# Side-chain requirements of a minibinder against a LysR-type helix-turn-helix protein

The surface covered by the binder was a long, mostly nonpolar strip, formed largely by helices of an HTH lysR-type domain-containing protein from Actinomycetes. Valine, leucine and alanine supplied much of it, with a few charged side chains among them. The binder was a 76-residue miniprotein that laid two helices along this strip.

Target sequence: MSLTALRVFRAVAEQGTFTTAAASLGYTQSAVSRQIAAIERVAGAELLERRRDGVRLTAAGRVVMRCAAVVLDEIDATARELSGLPGEAGTVRLG

Starting binder sequence: MSDEDERSEDREEKIMIYFQAELLEQVEEELEELAGDASDGDAREFIASLYRRVLSAFRRMWRATRGDDDRRRRRR

The binder's first helix met target residues near the N terminus, around V42, and from V63 to V71. Its second helix followed the target from R66 to L82. All structures and outcomes described here were computed, and represent predictions of binding rather than measurements. Each design was made from the best one so far, called the working design, and compared with it.

## The second helix and the connecting loop

The first design changed L to V at position 50, where the binder's leucine lay against target E74 and I75. Predicted affinity was essentially unchanged, and leucine was retained. The valine touched target T78 instead, while binder L31 reached target I75 and binder R53 lost its hydrogen bond to T78. These gains and losses may have offset one another.

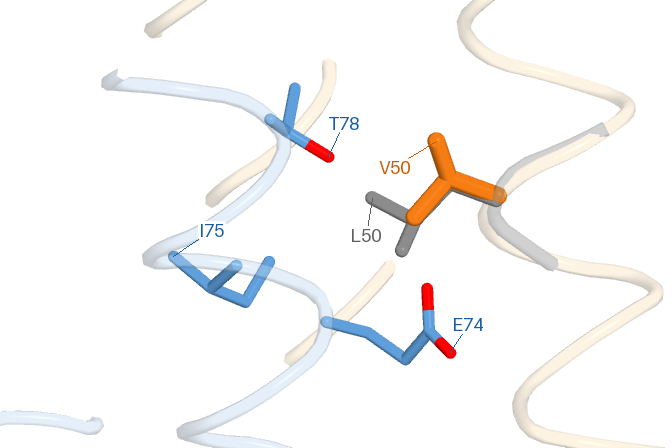
L to V at position 50, with the old side chain in gray, the new one in orange, and target E74, I75 and T78 in blue. Dashes in these pictures mark polar contacts in a single prediction; the text counts only contacts that most of the models share.

Farther along that helix, M to Q at position 61 replaced a methionine resting on target R66 and C67. This was an equally good predicted binder, and the working design stood. Glutamine lost C67 but stayed against R66 and hydrogen-bonded to its backbone, while binder Y18 picked up target V42. The polar interaction plausibly compensated for the lost nonpolar contact.

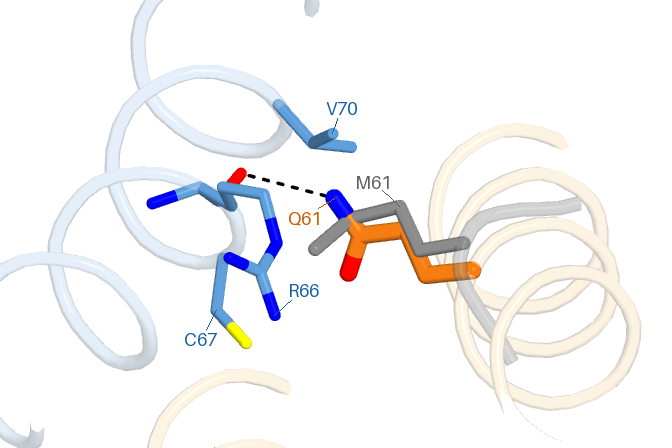
M to Q at position 61, beside target R66, C67 and V70.

In the loop between the binder's helices, A to Y at position 38 altered a residue with no consistent target contact. The result was a better predicted binder and became the working design. Tyrosine lay against target L82, suggesting that its ring covered nonpolar surface beyond the reach of alanine's methyl group.

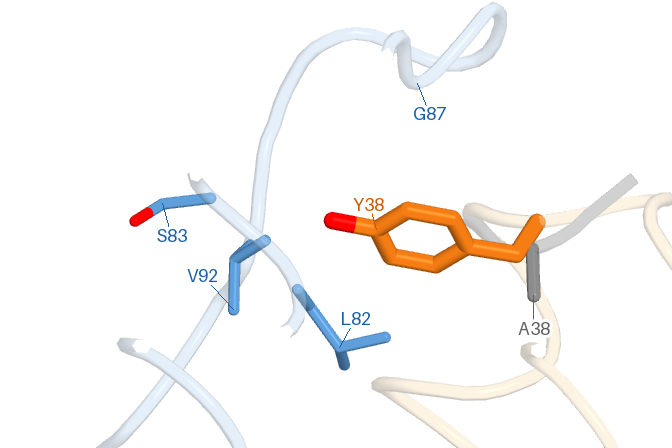
A to Y at position 38, with target L82, S83, G87 and V92.

The mutation F to Y at position 58 added a hydroxyl to a second-helix ring seated on target C67, V70 and V71. Predicted affinity was far lower, so phenylalanine stayed. The variant could not be placed reliably on the target, leaving its contacts unknown. A likely explanation was the cost of burying a hydroxyl in a nonpolar site without a good hydrogen-bonding partner.

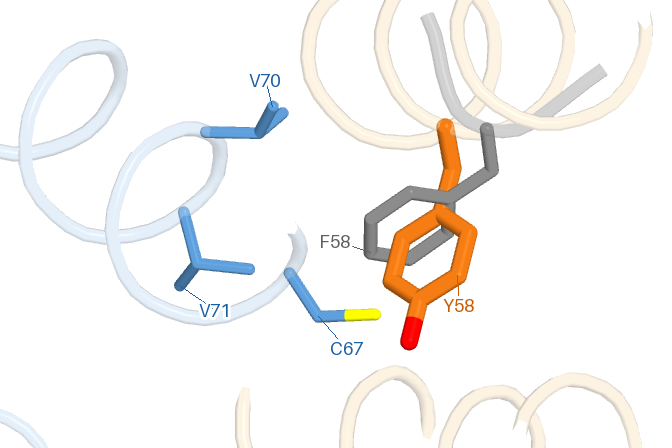
F to Y at position 58, with target C67, V70 and V71.

## The first helix and its neighbours

The next design combined L to Q at position 23 with D to E at position 37. In the binder's first helix, L23 sat among target L6, C67 and V71, whereas D37 only grazed target V92. The pair gave a much poorer predicted binder and was discarded. No dependable bound arrangement emerged. Placing an amide in a hydrophobic cluster seemed more disruptive than lengthening a peripheral acid, although the two were not tested separately.

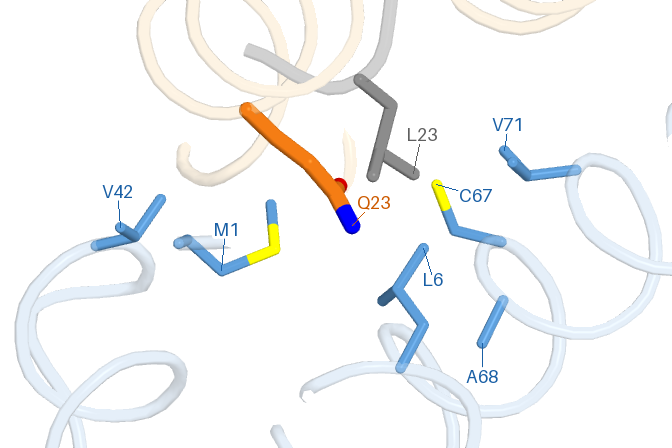
L to Q at position 23, among target M1, L6, V42, C67, A68 and V71.

With E to D at position 22, a first-helix side chain that leaned on target V42 was shortened by one methylene. Predicted affinity was lower, and glutamate was kept. Aspartate still touched V42 and carried the same charge, so the contacts did not explain the loss. Its weaker tendency to form helices may have contributed.

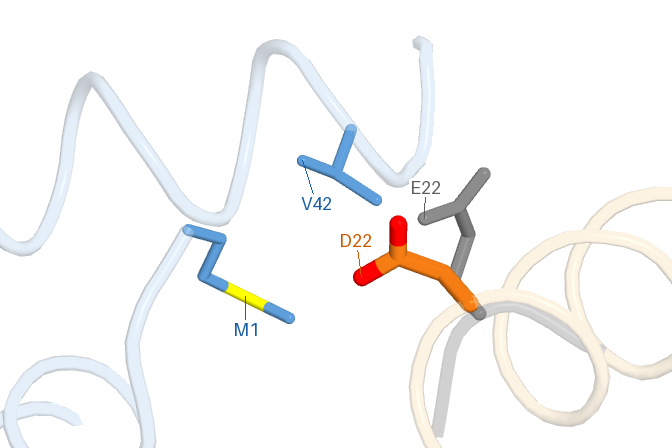
E to D at position 22, near target M1 and V42.

Two aromatic residues then changed together: F to I at position 19 and F to Y at position 46. Binder F19, in the first helix, had contacted target M1, L6, I39, V42, A43 and V64, while binder F46, in the second, had covered target T78, E81 and L82. Predicted affinity was higher, and both mutations were carried forward. The isoleucine kept V42, A43 and V64 and added target C67, while the tyrosine kept only T78 and E81. A compact aliphatic group may have fitted better at position 19, but neither mutation could be credited alone.

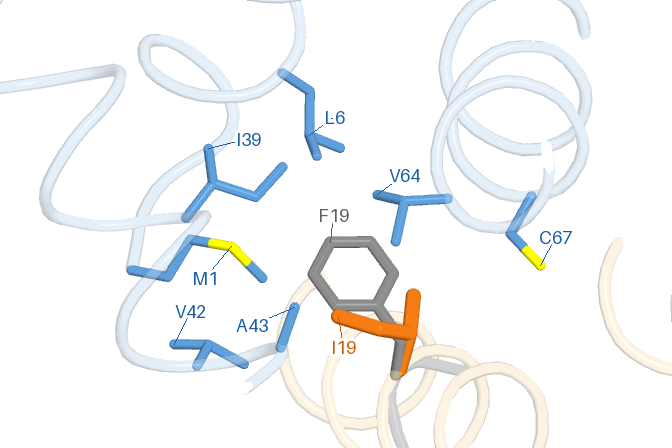
F to I at position 19, with target M1, L6, I39, V42, A43, V64 and C67.

Toward the end of the first helix, E to V at position 30 was paired with L to F at position 34. The glutamate had touched target L3, and the leucine target L82 and L94. Predicted affinity stayed about level, and neither mutation was adopted. Valine met target I75, phenylalanine met target T78, A79 and L82, and binder M61 gained target V70. With the contacts to L3 and L94 given up, the design appeared to have traded one patch of surface for another.

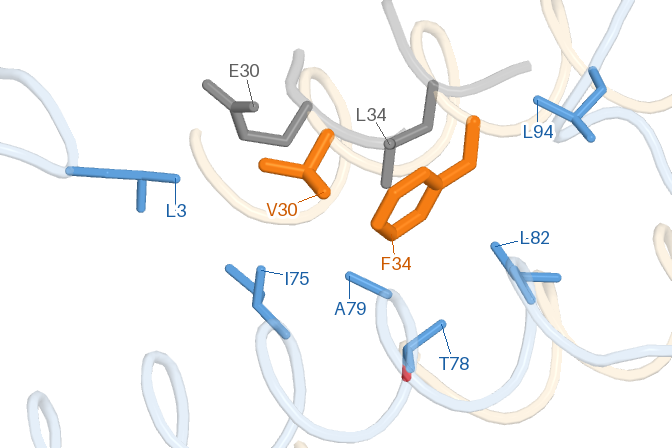
L to F at position 34 and E to V at position 30, with target L3, I75, T78, A79, L82 and L94.

Another design carried L to G at position 23 and W to R at position 62. The leucine nestled against target L6, C67 and V71, while the second-helix tryptophan had no persistent partner on the target. This was a far poorer predicted binder, and the working design was unchanged. The complex could not be modelled with confidence. Glycine removes the side chain and destabilizes helices, so this result, like that with glutamine, pointed to a need for nonpolar bulk at position 23. In both cases, however, a second mutation was present.

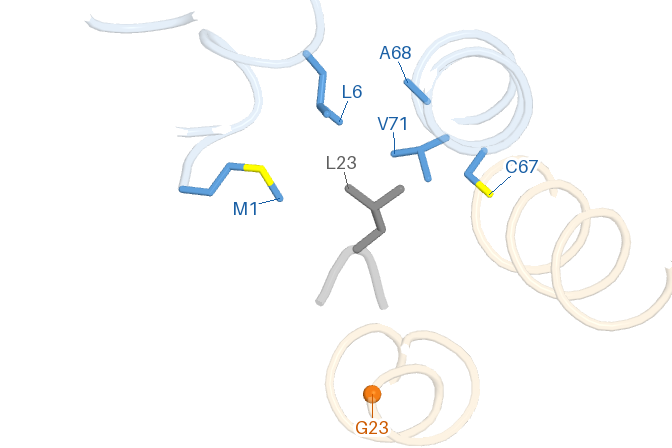
L to G at position 23, superimposed on the earlier design's pose, with target M1, L6, C67, A68 and V71.

## Along the target's long helix

On either side of the binder's loop, D to R at position 37 accompanied Y to I at position 46. The aspartate now brushed target R93, and the tyrosine lay on target T78 and E81. Together the mutations made a better predicted binder, which became the working design. Arginine only skimmed target T91, whereas isoleucine contacted target E81, L82 and L85. Aliphatic packing against these leucines was the more evident explanation, though the charge reversal at position 37 could also have helped.

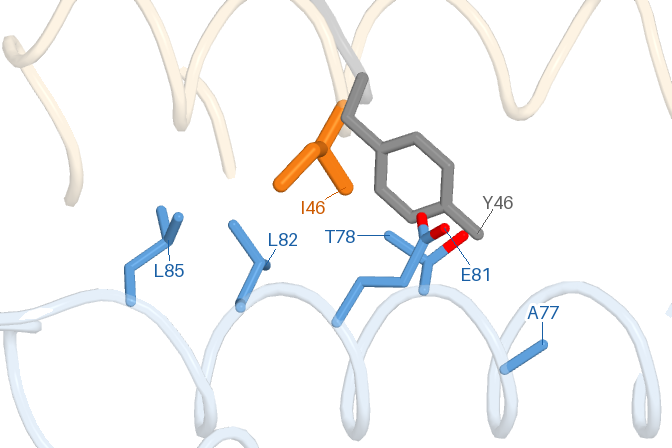
Y to I at position 46, with target A77, T78, E81, L82 and L85.

The mutations I to D at position 19 and L to F at position 50 involved both binder helices. The isoleucine had been in contact with target A43, V64 and C67, and the leucine with target E74 and I75. Predicted affinity was much lower, and both were dropped. There was no trustworthy bound structure to inspect. A buried carboxylate would probably be costly in a site that had accepted phenylalanine and isoleucine, and the larger ring at position 50 may have added crowding.

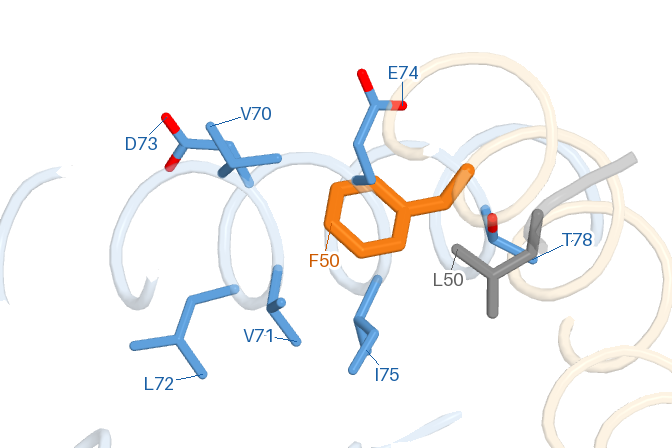
L to F at position 50, overlaid on the earlier design's pose, with target V70 through I75 and T78.

## Around the target's N terminus

In the first helix, Q to V at position 26 was combined with E to V at position 30. The glutamine had hydrogen-bonded to the backbone of target M1, and the glutamate had rested on target L3. Predicted affinity was higher, so both valines entered the working design. Binder V26 took over L3, while binder V30 contacted target I75 and L94. Since V30 had brought no net gain alongside F34, the benefit may have depended on keeping L3 covered, or may have come mainly from V26.

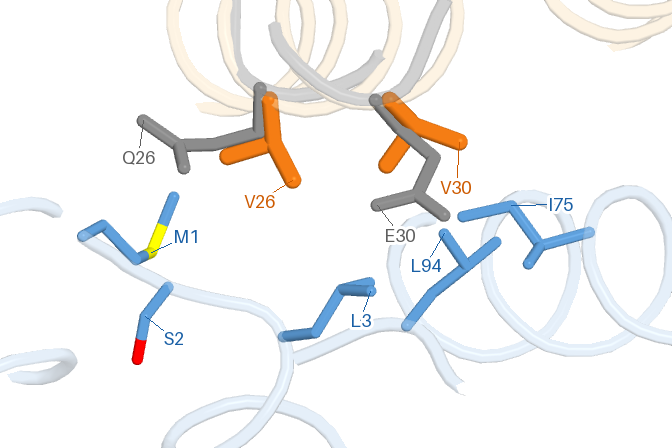
Q to V at position 26 and E to V at position 30, with target M1, S2, L3, I75 and L94.

Next, V to W at position 26 enlarged the binder residue lying on target L3. The design was a poorer predicted binder, and valine remained. Tryptophan spread across target M1, S2, L3, L6, V71 and I75, and binder I46 gained target T78. However, binder V27, V30 and L34 lost their respective contacts with target V71, I75 and L82. The bulky indole probably wedged the following turns of the helix away from the target.

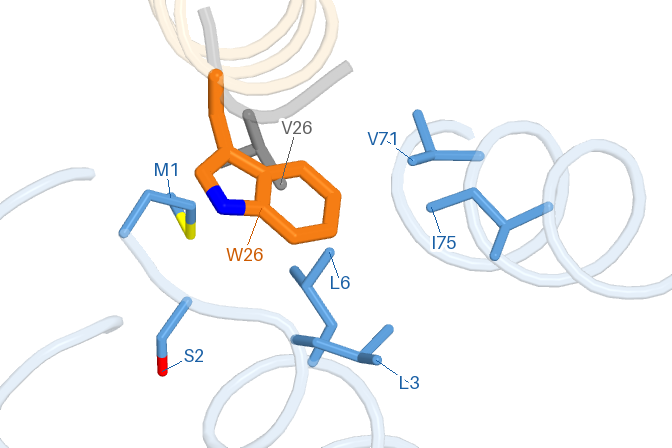
V to W at position 26, among target M1, S2, L3, L6, V71 and I75.

## The two ends of the binding surface

Nearer the binder's N terminus, I to V at position 15 came with Y to R at position 18. The isoleucine had made only glancing contact with target A43, A45, A60 and V64, and the tyrosine had leaned on target V42. Predicted affinity hardly moved, and the pair was not kept. Valine settled on A60, arginine lay against A43 and hydrogen-bonded to the backbone of target R41, V42 and A43, and binder E22 gained target M1. The cost of desolvating and ordering a flexible arginine may have cancelled the benefit of those bonds.

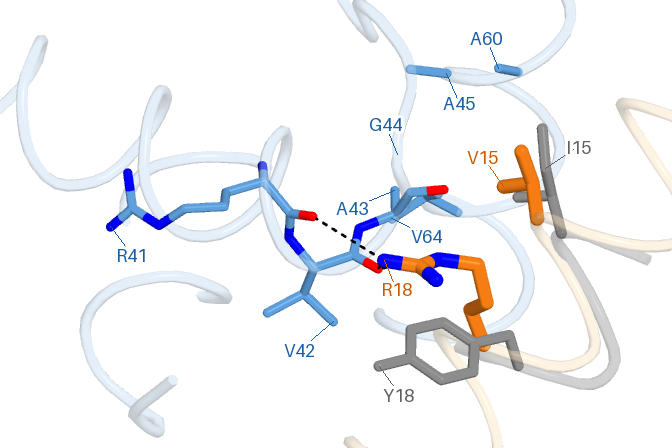
I to V at position 15 and Y to R at position 18, with target R41 through A45, A60 and V64.

In the binder's loop, D to S at position 40 removed a charge that had no regular contact with the target. The design was a comparable predicted binder, so aspartate stayed. Serine just reached target L85, presumably too lightly to matter.

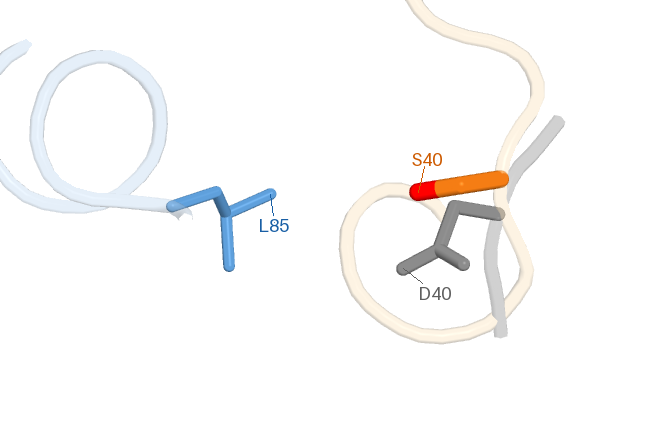
D to S at position 40, near target L85.

A further design joined R to E at position 7 with I to V at position 15. The first-helix arginine had no stable target contact, and the isoleucine lightly touched target A43, A45, A60 and V64. No appreciable change in predicted affinity followed, and neither mutation was retained. Glutamate also found no steady partner, while valine met target A60 and V63. Binder I19 gained target V42, and binder E22 touched target M1 and hydrogen-bonded to its backbone. The contacts did not reveal why these additions brought no benefit.

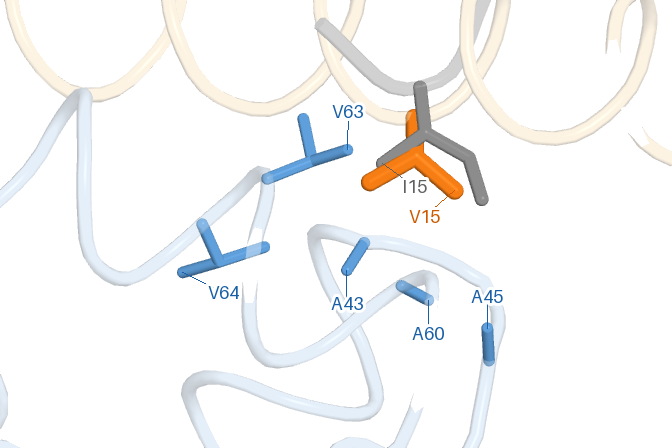
I to V at position 15, with target A43, A45, A60, V63 and V64.

At the end of the binder's first helix, G to R at position 36 added a side chain where there had been no sustained target contact. Predicted affinity was about the same, and glycine was kept. Arginine did not engage the target either, probably because it faced solvent.

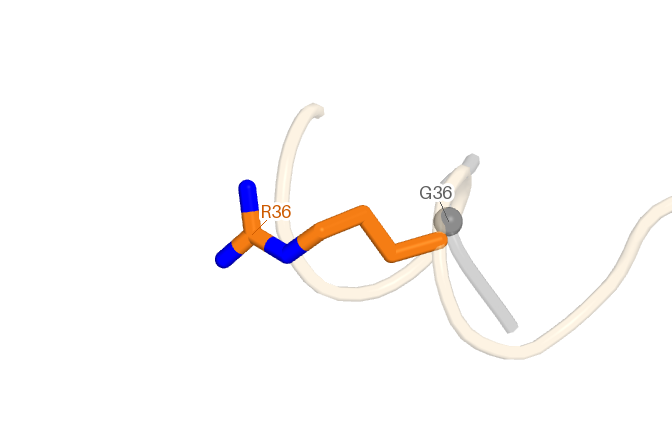
G to R at position 36, with no target residue close enough to be drawn.

## The interface as a whole

The best design overall carried F to I at position 19, Q to V at position 26, E to V at position 30, D to R at position 37, A to Y at position 38 and, by way of tyrosine, F to I at position 46. It was a far better predicted binder than the starting design, and its interface was modelled with confidence.

Final binder sequence: MSDEDERSEDREEKIMIYIQAELLEVVEEVLEELAGRYSDGDAREIIASLYRRVLSAFRRMWRATRGDDDRRRRRR

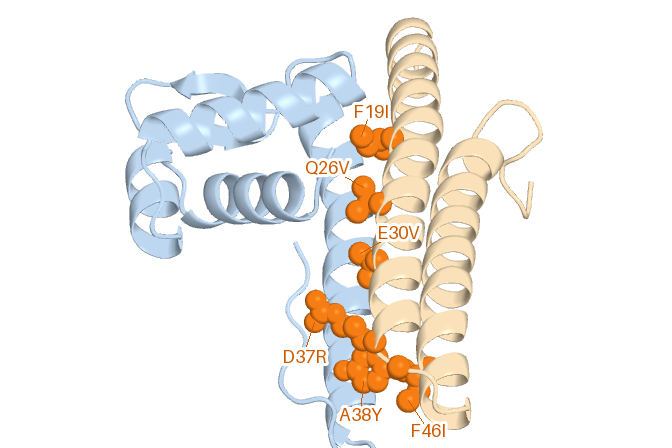
The whole final complex, with the target in pale blue, the binder in pale orange, and side chains that differ from the start as orange spheres.

The predictions favored a nonpolar core over target V64, C67, V70 and V71, supplied by isoleucine at binder position 19, leucine at 23 and phenylalanine at 58. Around it, they favored valines at 26 and 30 for target L3, I75 and L94, a tyrosine at 38 long enough to reach target L82, and isoleucine at 46 for target L82 and L85. Of these gains, only the one at position 38 was isolated by a single mutation. Binder R53 retained a salt bridge to target E74 and a hydrogen bond to target T78, but was never itself mutated.

The changes tried at binder positions 7, 15, 18, 36, 40 and 61 made little difference to predicted affinity, even when they added hydrogen bonds. The features to avoid were a hydroxyl on the ring at 58, aspartate at 22, tryptophan at 26 and, on the evidence of paired mutations, an acid at 19 or a polar or absent side chain at 23. Overall, the predictions favored hydrophobic side chains sized to let both helices lie closely along the target.